# Mutating a minibinder against a polyketide cyclase/dehydrase

Our starting design is a 68-residue minibinder that lays its first strand alongside a strand of its target, a polyketide cyclase/dehydrase from Bacillota, and rests two helices against the neighbouring surface. Every structure here is computed, and every effect on binding is a judgement drawn from a model's assessment of the interface, not a measurement.

Target sequence: MAEFTFQTEIYATSQAIWEMYTNLNKRRQWETDLEYILLNGDFATGTSGTMKLQNQPEMPYTLTSVIPQREYWDRTEIPDAGIAICFGHEFTDMGDGTLVKISANLEKSTAITEEEILFLAQVFSDTPQAVLTIKKMVENKND

Starting binder: MSKKVYLKFEFYNLPPDYDPDDPNFDEDDYLPIENFEIDEEVFVKVFSSRIVDIIKEAMEEVKEKHKQ

Predicted structure:
Amino acid sequence: MAEFTFQTEIYATSQAIWEMYTNLNKRRQWETDLEYILLNGDFATGTSGTMKLQNQPEMPYTLTSVIPQREYWDRTEIPDAGIAICFGHEFTDMGDGTLVKISANLEKSTAITEEEILFLAQVFSDTPQAVLTIKKMVENKND
Amino acid sequence: MSKKVYLKFEFYNLPPDYDPDDPNFDEDDYLPIENFEIDEEVFVKVFSSRIVDIIKEAMEEVKEKHKQ
């Protein structure tokens, strides 16, 4: 397994941060290459759907774990690659803010190659700046 | 403002049915983990545009340590 994680504290509620990921109007403000996520049901564990990013094929998408306002994990199948990318979003209440932990890992039934690790690195590379952008957006509202 | 950010890069080649609670688990069978605690301002200024390069260098360091 390969996994990359970014973690920081955001001085806002877990609910405010949750909305930045789950409310598409808010999510588009920081995830500008996202065209859509279409779910075949509620935002809940096991719900399947599709994800479309600009200039990419539509990808099968699954919510693999959902605990409202505390965590969610998803899984996106990469077309014709025999791999899936899983993102974890974990929000821990710290009293004066929320510890936000975003993880990306690569799911494969066989040994992961160096090229696949570098692909995961490219997928992950925008995550730290995205989280810091969310931080600025939600902390400014607290002013 | 947050003062620190944390990065963790795990380069483990784990099987899909891996069980971390297995008492026979041997850490020496796994690639090292790289952990970073960085001031937020330093991260934005120096590191945020170089994430892929930093992961590549960490991966090369892990590979050198894993040679035996």

Let's begin with the strand. Binder Tyr6, Lys8, Glu10 and Tyr12 form backbone hydrogen bonds with target Gln7, Thr5, Glu3 and Met1, respectively. Between them, binder Leu7, Phe9 and Phe11 cover a hydrophobic patch made of target Phe4, Phe6, Ile117 and Phe124.

On the binder's first helix, Glu40 and Phe43 meet target Leu132. Its second helix sets Ile51, Val52, Ile55 and Met59 along the target's helical surface, while Lys63 forms a salt bridge with target Glu114.

Each trial mutates the best design so far, which we'll call the baseline.

## Trial 1: Y6E

Y6E is predicted to impair binding severely. Binder Tyr6 lies against target Gln7 and pairs with its backbone, but with glutamate the model cannot place the binder reliably. Glutamate has the same backbone groups, so the likely loss is the ring, which offers a broad packing surface and suits a strand.

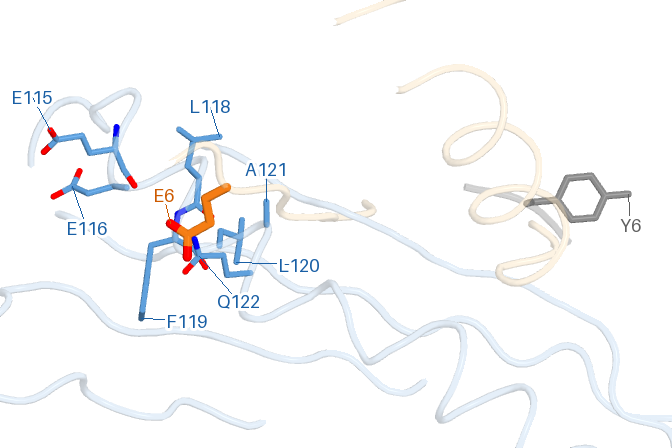
Y6E, overlaid on the earlier pose near target Leu118, Phe119 and Ala121, with the old side chain gray, the new one orange and target residues blue. The close-ups each come from a single predicted structure, whose polar contacts are dashed; the discussion ignores those that don't recur across predictions.

## Trial 2: S2W, L7H, E10K

With S2W, L7H and E10K, predicted affinity decreases sharply, and no dependable pose emerges. In the baseline, binder Ser2 grazes target Tyr11, Leu7 nestles against target Phe6 and Phe124, and Glu10 pairs with target Glu3. A polar histidine in that greasy patch is a plausible culprit, though we cannot separate the mutations.

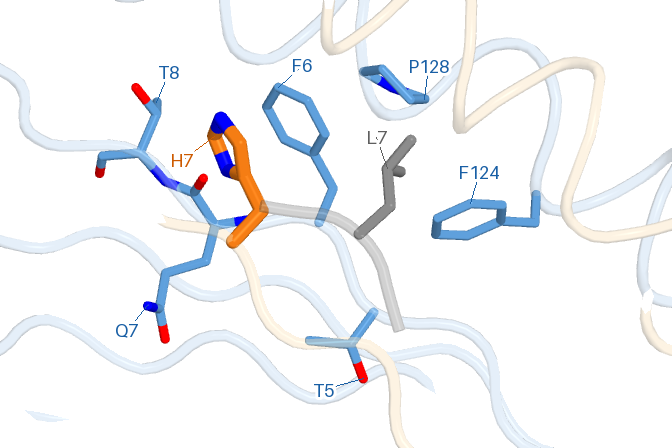
L7H, overlaid on the earlier pose beside target Phe6 and Phe124.

## Trial 3: P16E

P16E comes out far behind in the prediction. Binder Pro16 has no lasting contact with the target, yet replacing it leaves the pose uncertain. The contacts don't explain this; perhaps proline's rigidity shapes the loop after the pairing strand.

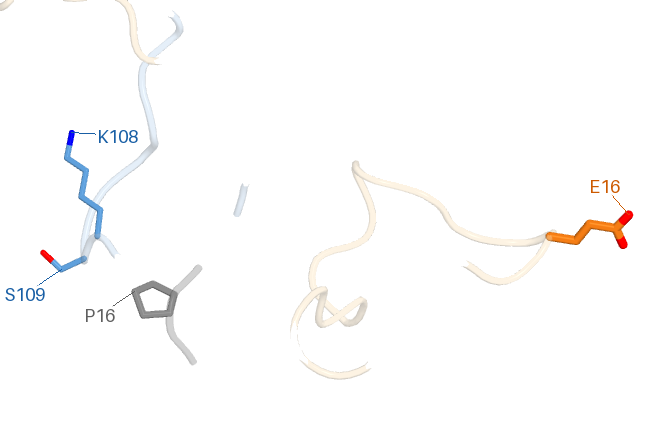
P16E, overlaid on the earlier pose near target Lys108 and Ser109.

## Trial 4: N13F

With N13F, predicted binding is improved. Binder Asn13 has no stable partner, whereas phenylalanine reaches target Glu114 and Ile117, probably extending the strand's hydrophobic cover. Binder Glu10 and Leu31 also pick up target Met1, and Lys63 packs against target Glu114. Phe13 joins the baseline.

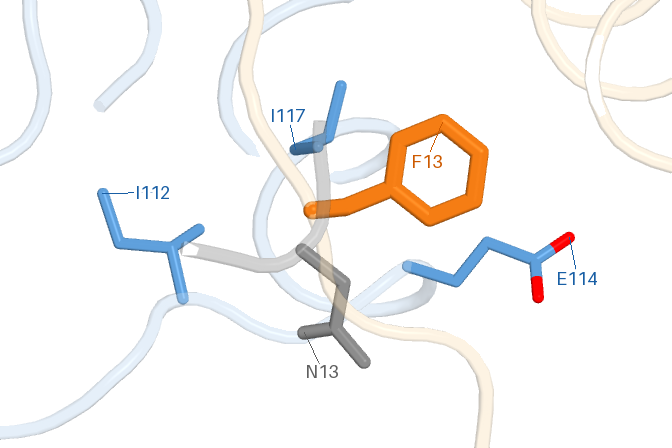
N13F beside target Ile112, Glu114 and Ile117, with the old binder overlaid on the new pose.

## Trial 5: P32V

P32V comes out ahead in the prediction. Neither residue steadily touches the target, so the effect is presumably indirect: this is the binder's second strand, where valine fits better than proline. Binder Phe11 gains packing with target Phe4, and Tyr12 with target Met1, while Phe13 lets go of target Ile117 and Leu31 of target Met1. We keep Val32.

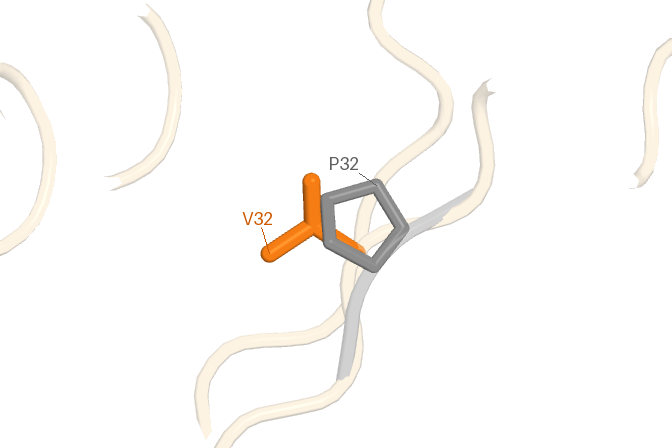
P32V, with no target residue close enough to be drawn.

## Trial 6: Y6N

Y6N brings a large decrease in predicted affinity. As with glutamate, the ring that lay on target Gln7 is gone, and the binder has no trustworthy placement. Asparagine is neutral, so negative charge alone cannot account for both results.

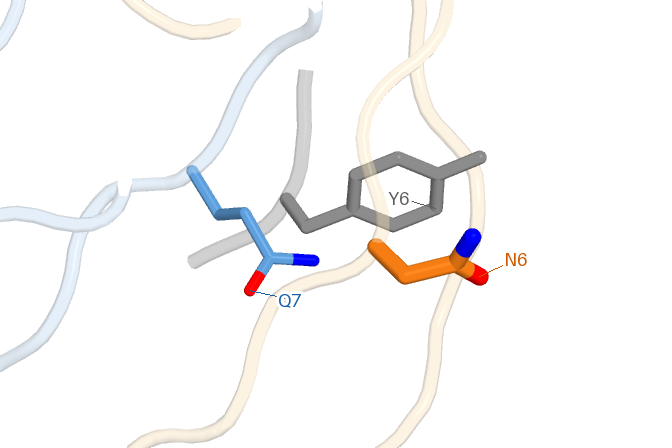
Y6N, overlaid on the earlier pose beside target Gln7.

## Trial 7: Y6M, E10D, F11Y

Together, Y6M, E10D and F11Y greatly reduce predicted binding, leaving the pose unresolved. Methionine removes the ring beside target Gln7, aspartate keeps a negative charge near target Glu3, and tyrosine adds a hydroxyl where binder Phe11 meets target Ala2, Phe4 and Ile117. Any of these could contribute.

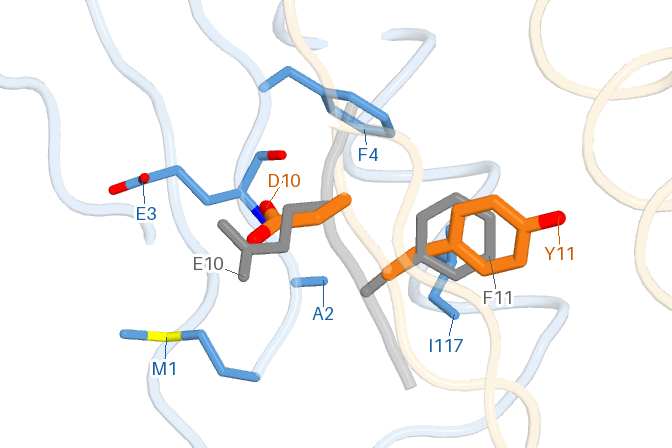
E10D and F11Y beside target Glu3, Phe4 and Ile117.

## Trial 8: L7S, K8R, E40W

The combination of L7S, K8R and E40W falls far behind in the prediction. Binder Ser7 keeps target Phe6 and hydrogen-bonds to target Thr8, but lacks leucine's contact with Phe124. Binder Trp40 lands on target Phe6 and Pro128, giving up glutamate's packing on Leu132 and salt bridge with Lys135.

Notice that the strand slips by two residues: binder Arg8 now pairs with target Gln7 instead of Thr5. Shrinking one side chain while enlarging another may encourage that slide.

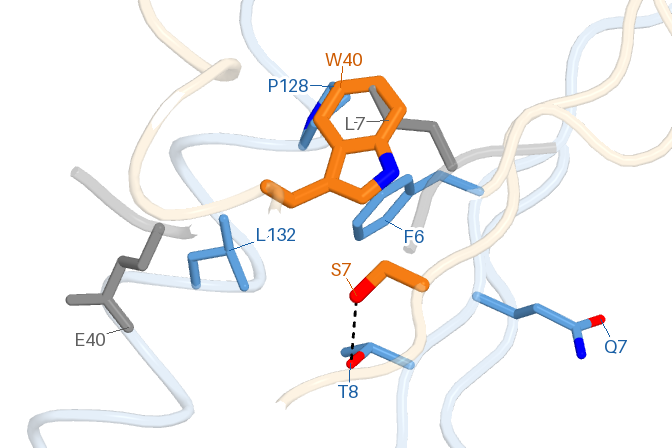
L7S and E40W near target Phe6, Thr8, Pro128 and Leu132, with the old binder overlaid on the new pose.

## Trial 9: F9I, E10K, I55Y

Predicted affinity drops steeply with F9I, E10K and I55Y. Each keeps its partners: binder Ile9 meets target Phe4, Lys10 meets Met1 and Glu3, and Tyr55 meets Phe4 and Ala121. However, binder Leu7 loses target Phe6 and Phe124, and Ser2 loses a hydrogen bond to target Tyr11. Reshaping the side chains around Phe4 may disturb the packing nearby.

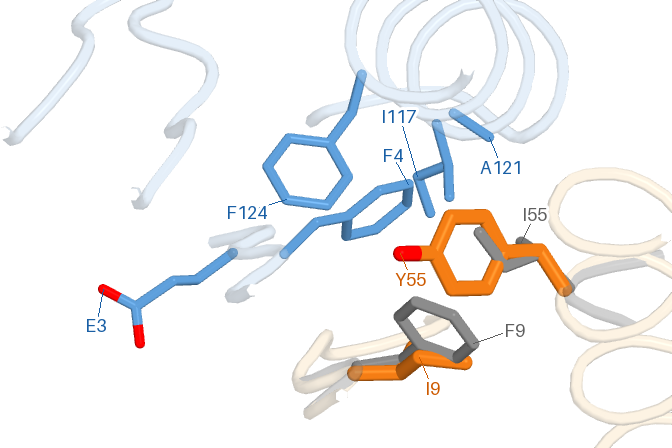
I55Y and F9I among target Phe4, Ile117, Ala121 and Phe124.

## Trial 10: F9P, F13I, Y18H

F9P, F13I and Y18H are predicted to impair binding heavily. Binder Pro9 still touches target Phe4, and Ile13 target Glu114, but His18 lacks tyrosine's faint contact with target Ala111, and Leu7 loses target Phe6. Proline is a natural suspect, since it has no backbone NH and distorts strands, but it isn't tested alone.

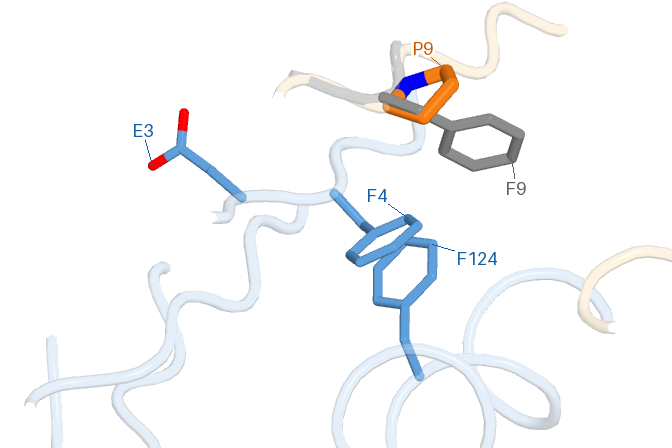
F9P beside target Glu3, Phe4 and Phe124.

## Trial 11: F11L

For F11L, predicted binding is reduced. Leucine retains target Ala2 and Phe4 but no longer reaches Ile117. Binder Phe13 picks up that contact, apparently without making up the difference. This position seems to need phenylalanine's reach as well as its hydrophobicity.

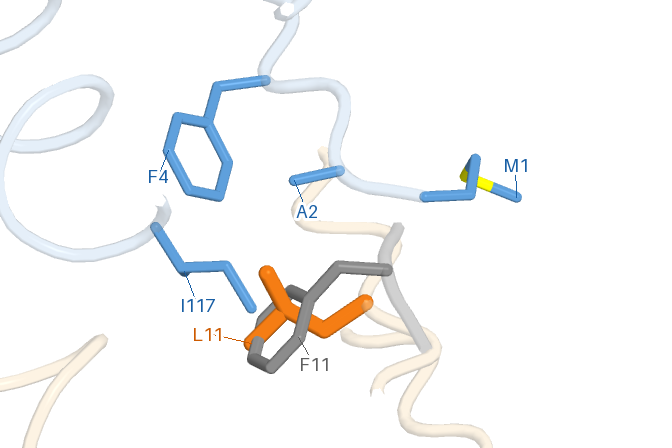
F11L beside target Ala2, Phe4 and Ile117.

## Trial 12: Y6F, F13P, I51M

Y6F, F13P and I51M put the design far behind in the prediction, without a credible pose. The ring beside target Gln7 loses only its hydroxyl, but proline replaces the side chain on target Glu114, and flexible methionine replaces the isoleucine on target Ser125 and Pro128. Proline may misdirect the loop, though the cause isn't isolated.

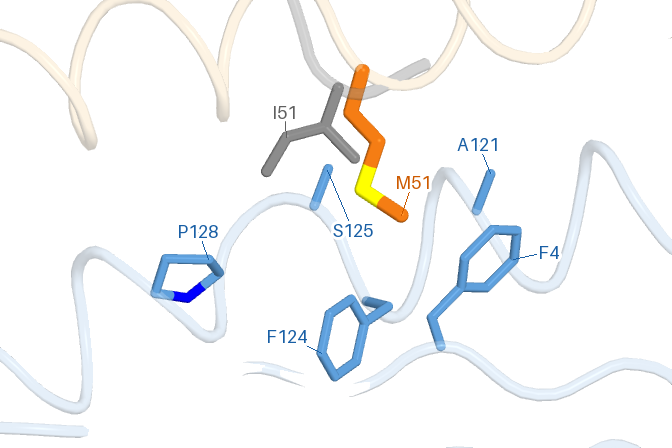
I51M near target Phe124, Ser125 and Pro128.

## Trial 13: M59I

M59I leaves predicted binding essentially unchanged. Isoleucine meets target Glu114, Ile117 and Leu118 just as methionine does, suggesting that either hydrophobic shape serves. Binder Ser2 loses its hydrogen bond to target Tyr11 at no evident cost. The baseline keeps Met59.

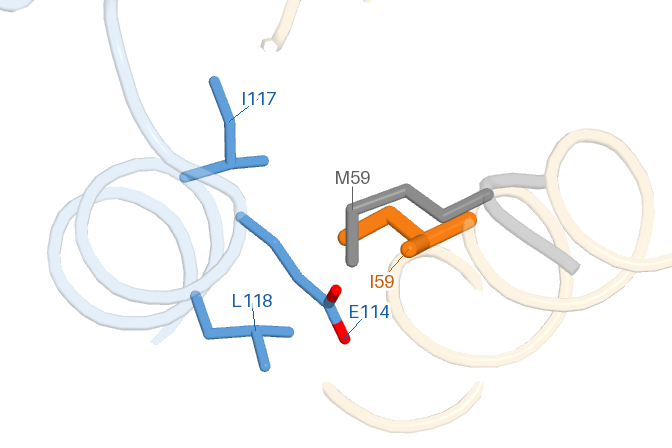
M59I beside target Glu114, Ile117 and Leu118.

## Trial 14: F13M

With F13M, predicted affinity stays about level. Methionine takes over the packing against target Glu114, and binder Ser2 again loses its bond to target Tyr11. A sizeable nonpolar side chain seems sufficient here, even without a ring. Phe13 stays.

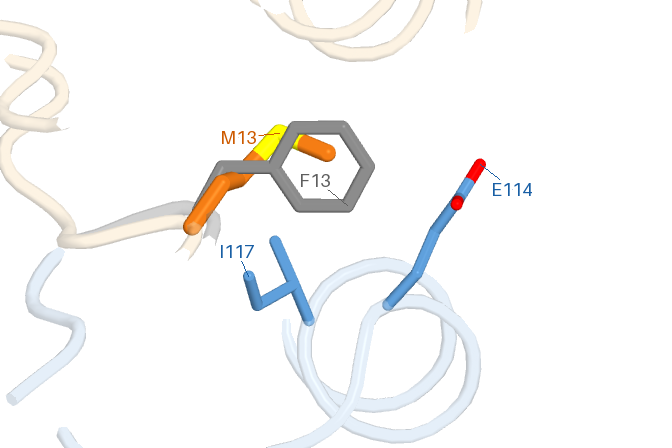
F13M beside target Glu114 and Ile117.

## Trial 15: E10K, E34Q, H66N

E10K, E34Q and H66N are predicted to improve binding. Binder Lys10 preserves the packing on target Met1 and the backbone pairing with Glu3, while removing a negative charge next to that glutamate. Positions 34 and 66 have no regular target contact before or after.

Relief of repulsion is an appealing explanation, but E10K is never tested alone and also appears in trials 2 and 9, with very different company. All three mutations enter the baseline.

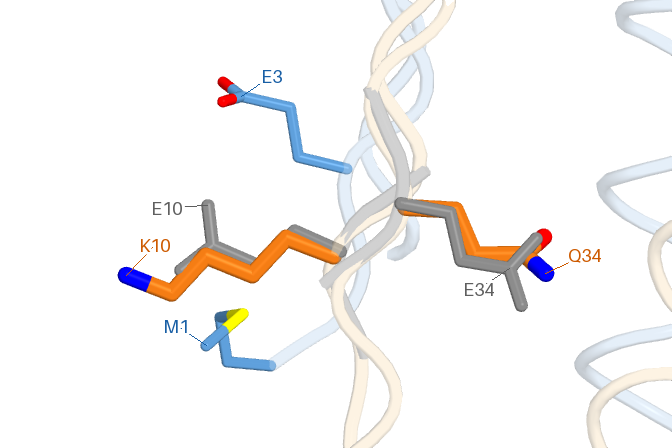
E10K and E34Q, with target Met1 and Glu3.

## Trial 16: K8R, E27I, S48A

Predicted affinity increases with K8R, E27I and S48A. Binder Arg8 keeps lysine's backbone pairing with target Thr5, position 27 still lacks a consistent partner, and Ala48 brushes target Ser125 as serine does. These contacts offer no explanation, and no single mutation can take the credit. We carry all three forward.

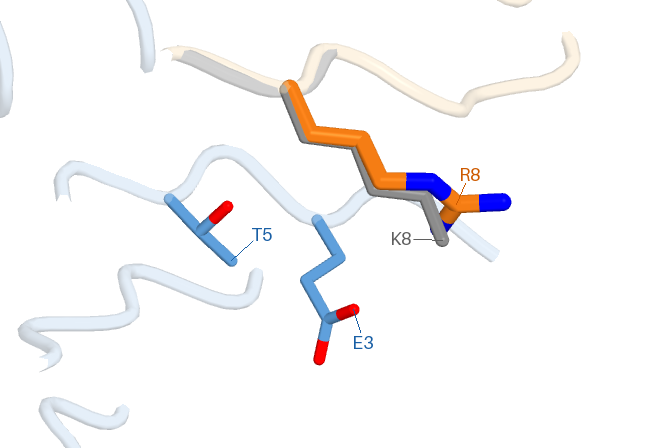
K8R beside target Glu3 and Thr5.

## Trial 17: R8L

R8L comes out about even in the prediction. The backbone pairing with target Thr5 survives, although binder Leu7 loses target Phe124. Position 8 seems to work through its backbone, with little need for positive charge. The baseline retains Arg8.

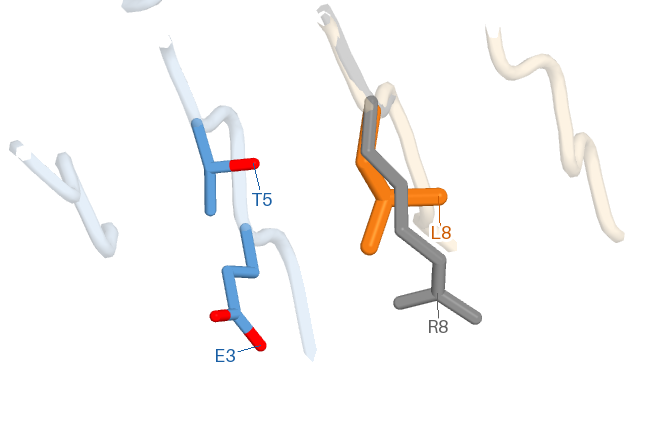
R8L beside target Glu3 and Thr5.

## Trial 18: Y6F, Y12F, E60D

After Y6F, Y12F and E60D, predicted binding is much the same. Binder Phe6 keeps tyrosine's contacts with target Gln7, and Phe12 keeps the backbone pairing with target Met1 while adding packing. Binder Asp60 still puts negative charge near target Glu114, and Leu14 gains target Thr113.

Both hydroxyls appear dispensable, which points suspicion in trial 12 toward F13P or I51M. The baseline stands.

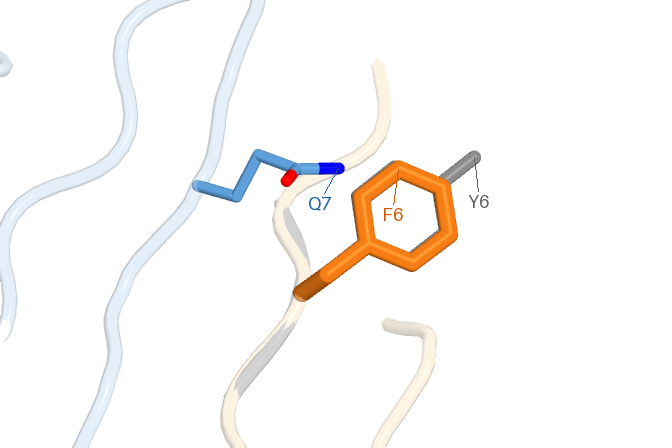
Y6F beside target Gln7.

## What this target asks of a binder

The best design comes from trial 16 and carries K8R, E10K, N13F, E27I, P32V, E34Q, S48A and H66N. Its predicted binding is greatly improved over the start, and its interface is modelled with confidence.

Final binder: MSKKVYLRFKFYFLPPDYDPDDPNFDIDDYLVIQNFEIDEEVFVKVFASRIVDIIKEAMEEVKEKNKQ

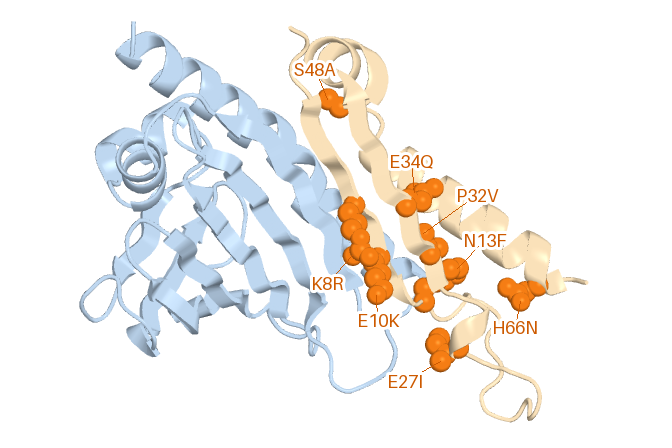
The final complex, with the target pale blue, the binder pale orange and side chains that differ from the start as orange spheres.

The predictions favor a binder strand paired in register with target Met1 through Gln7. They favor an aromatic ring at binder position 6, phenylalanine at 11 and a sizeable nonpolar residue at 13. Leu7 and Phe9 cover the target's phenylalanines and look worth keeping, though they are changed only in combinations. Position 8 is tolerant, and lysine plausibly suits position 10, beside target Glu3.

On the helices, the modelled interface rests on hydrophobic binder Phe43, Ile51, Val52, Ile55 and Met59, with Lys63 complementing target Glu114. Indirect positions seem to matter too: valine is favored over proline at 32, and proline over glutamate at 16, where it touches target Glu114 in the final model.

The predictions argue against small polar or acidic residues at position 6 and a smaller side chain at 11. More tentatively, they warn against polar residues at 7, bulky ones at 40 or 55, and proline in or just after the pairing strand.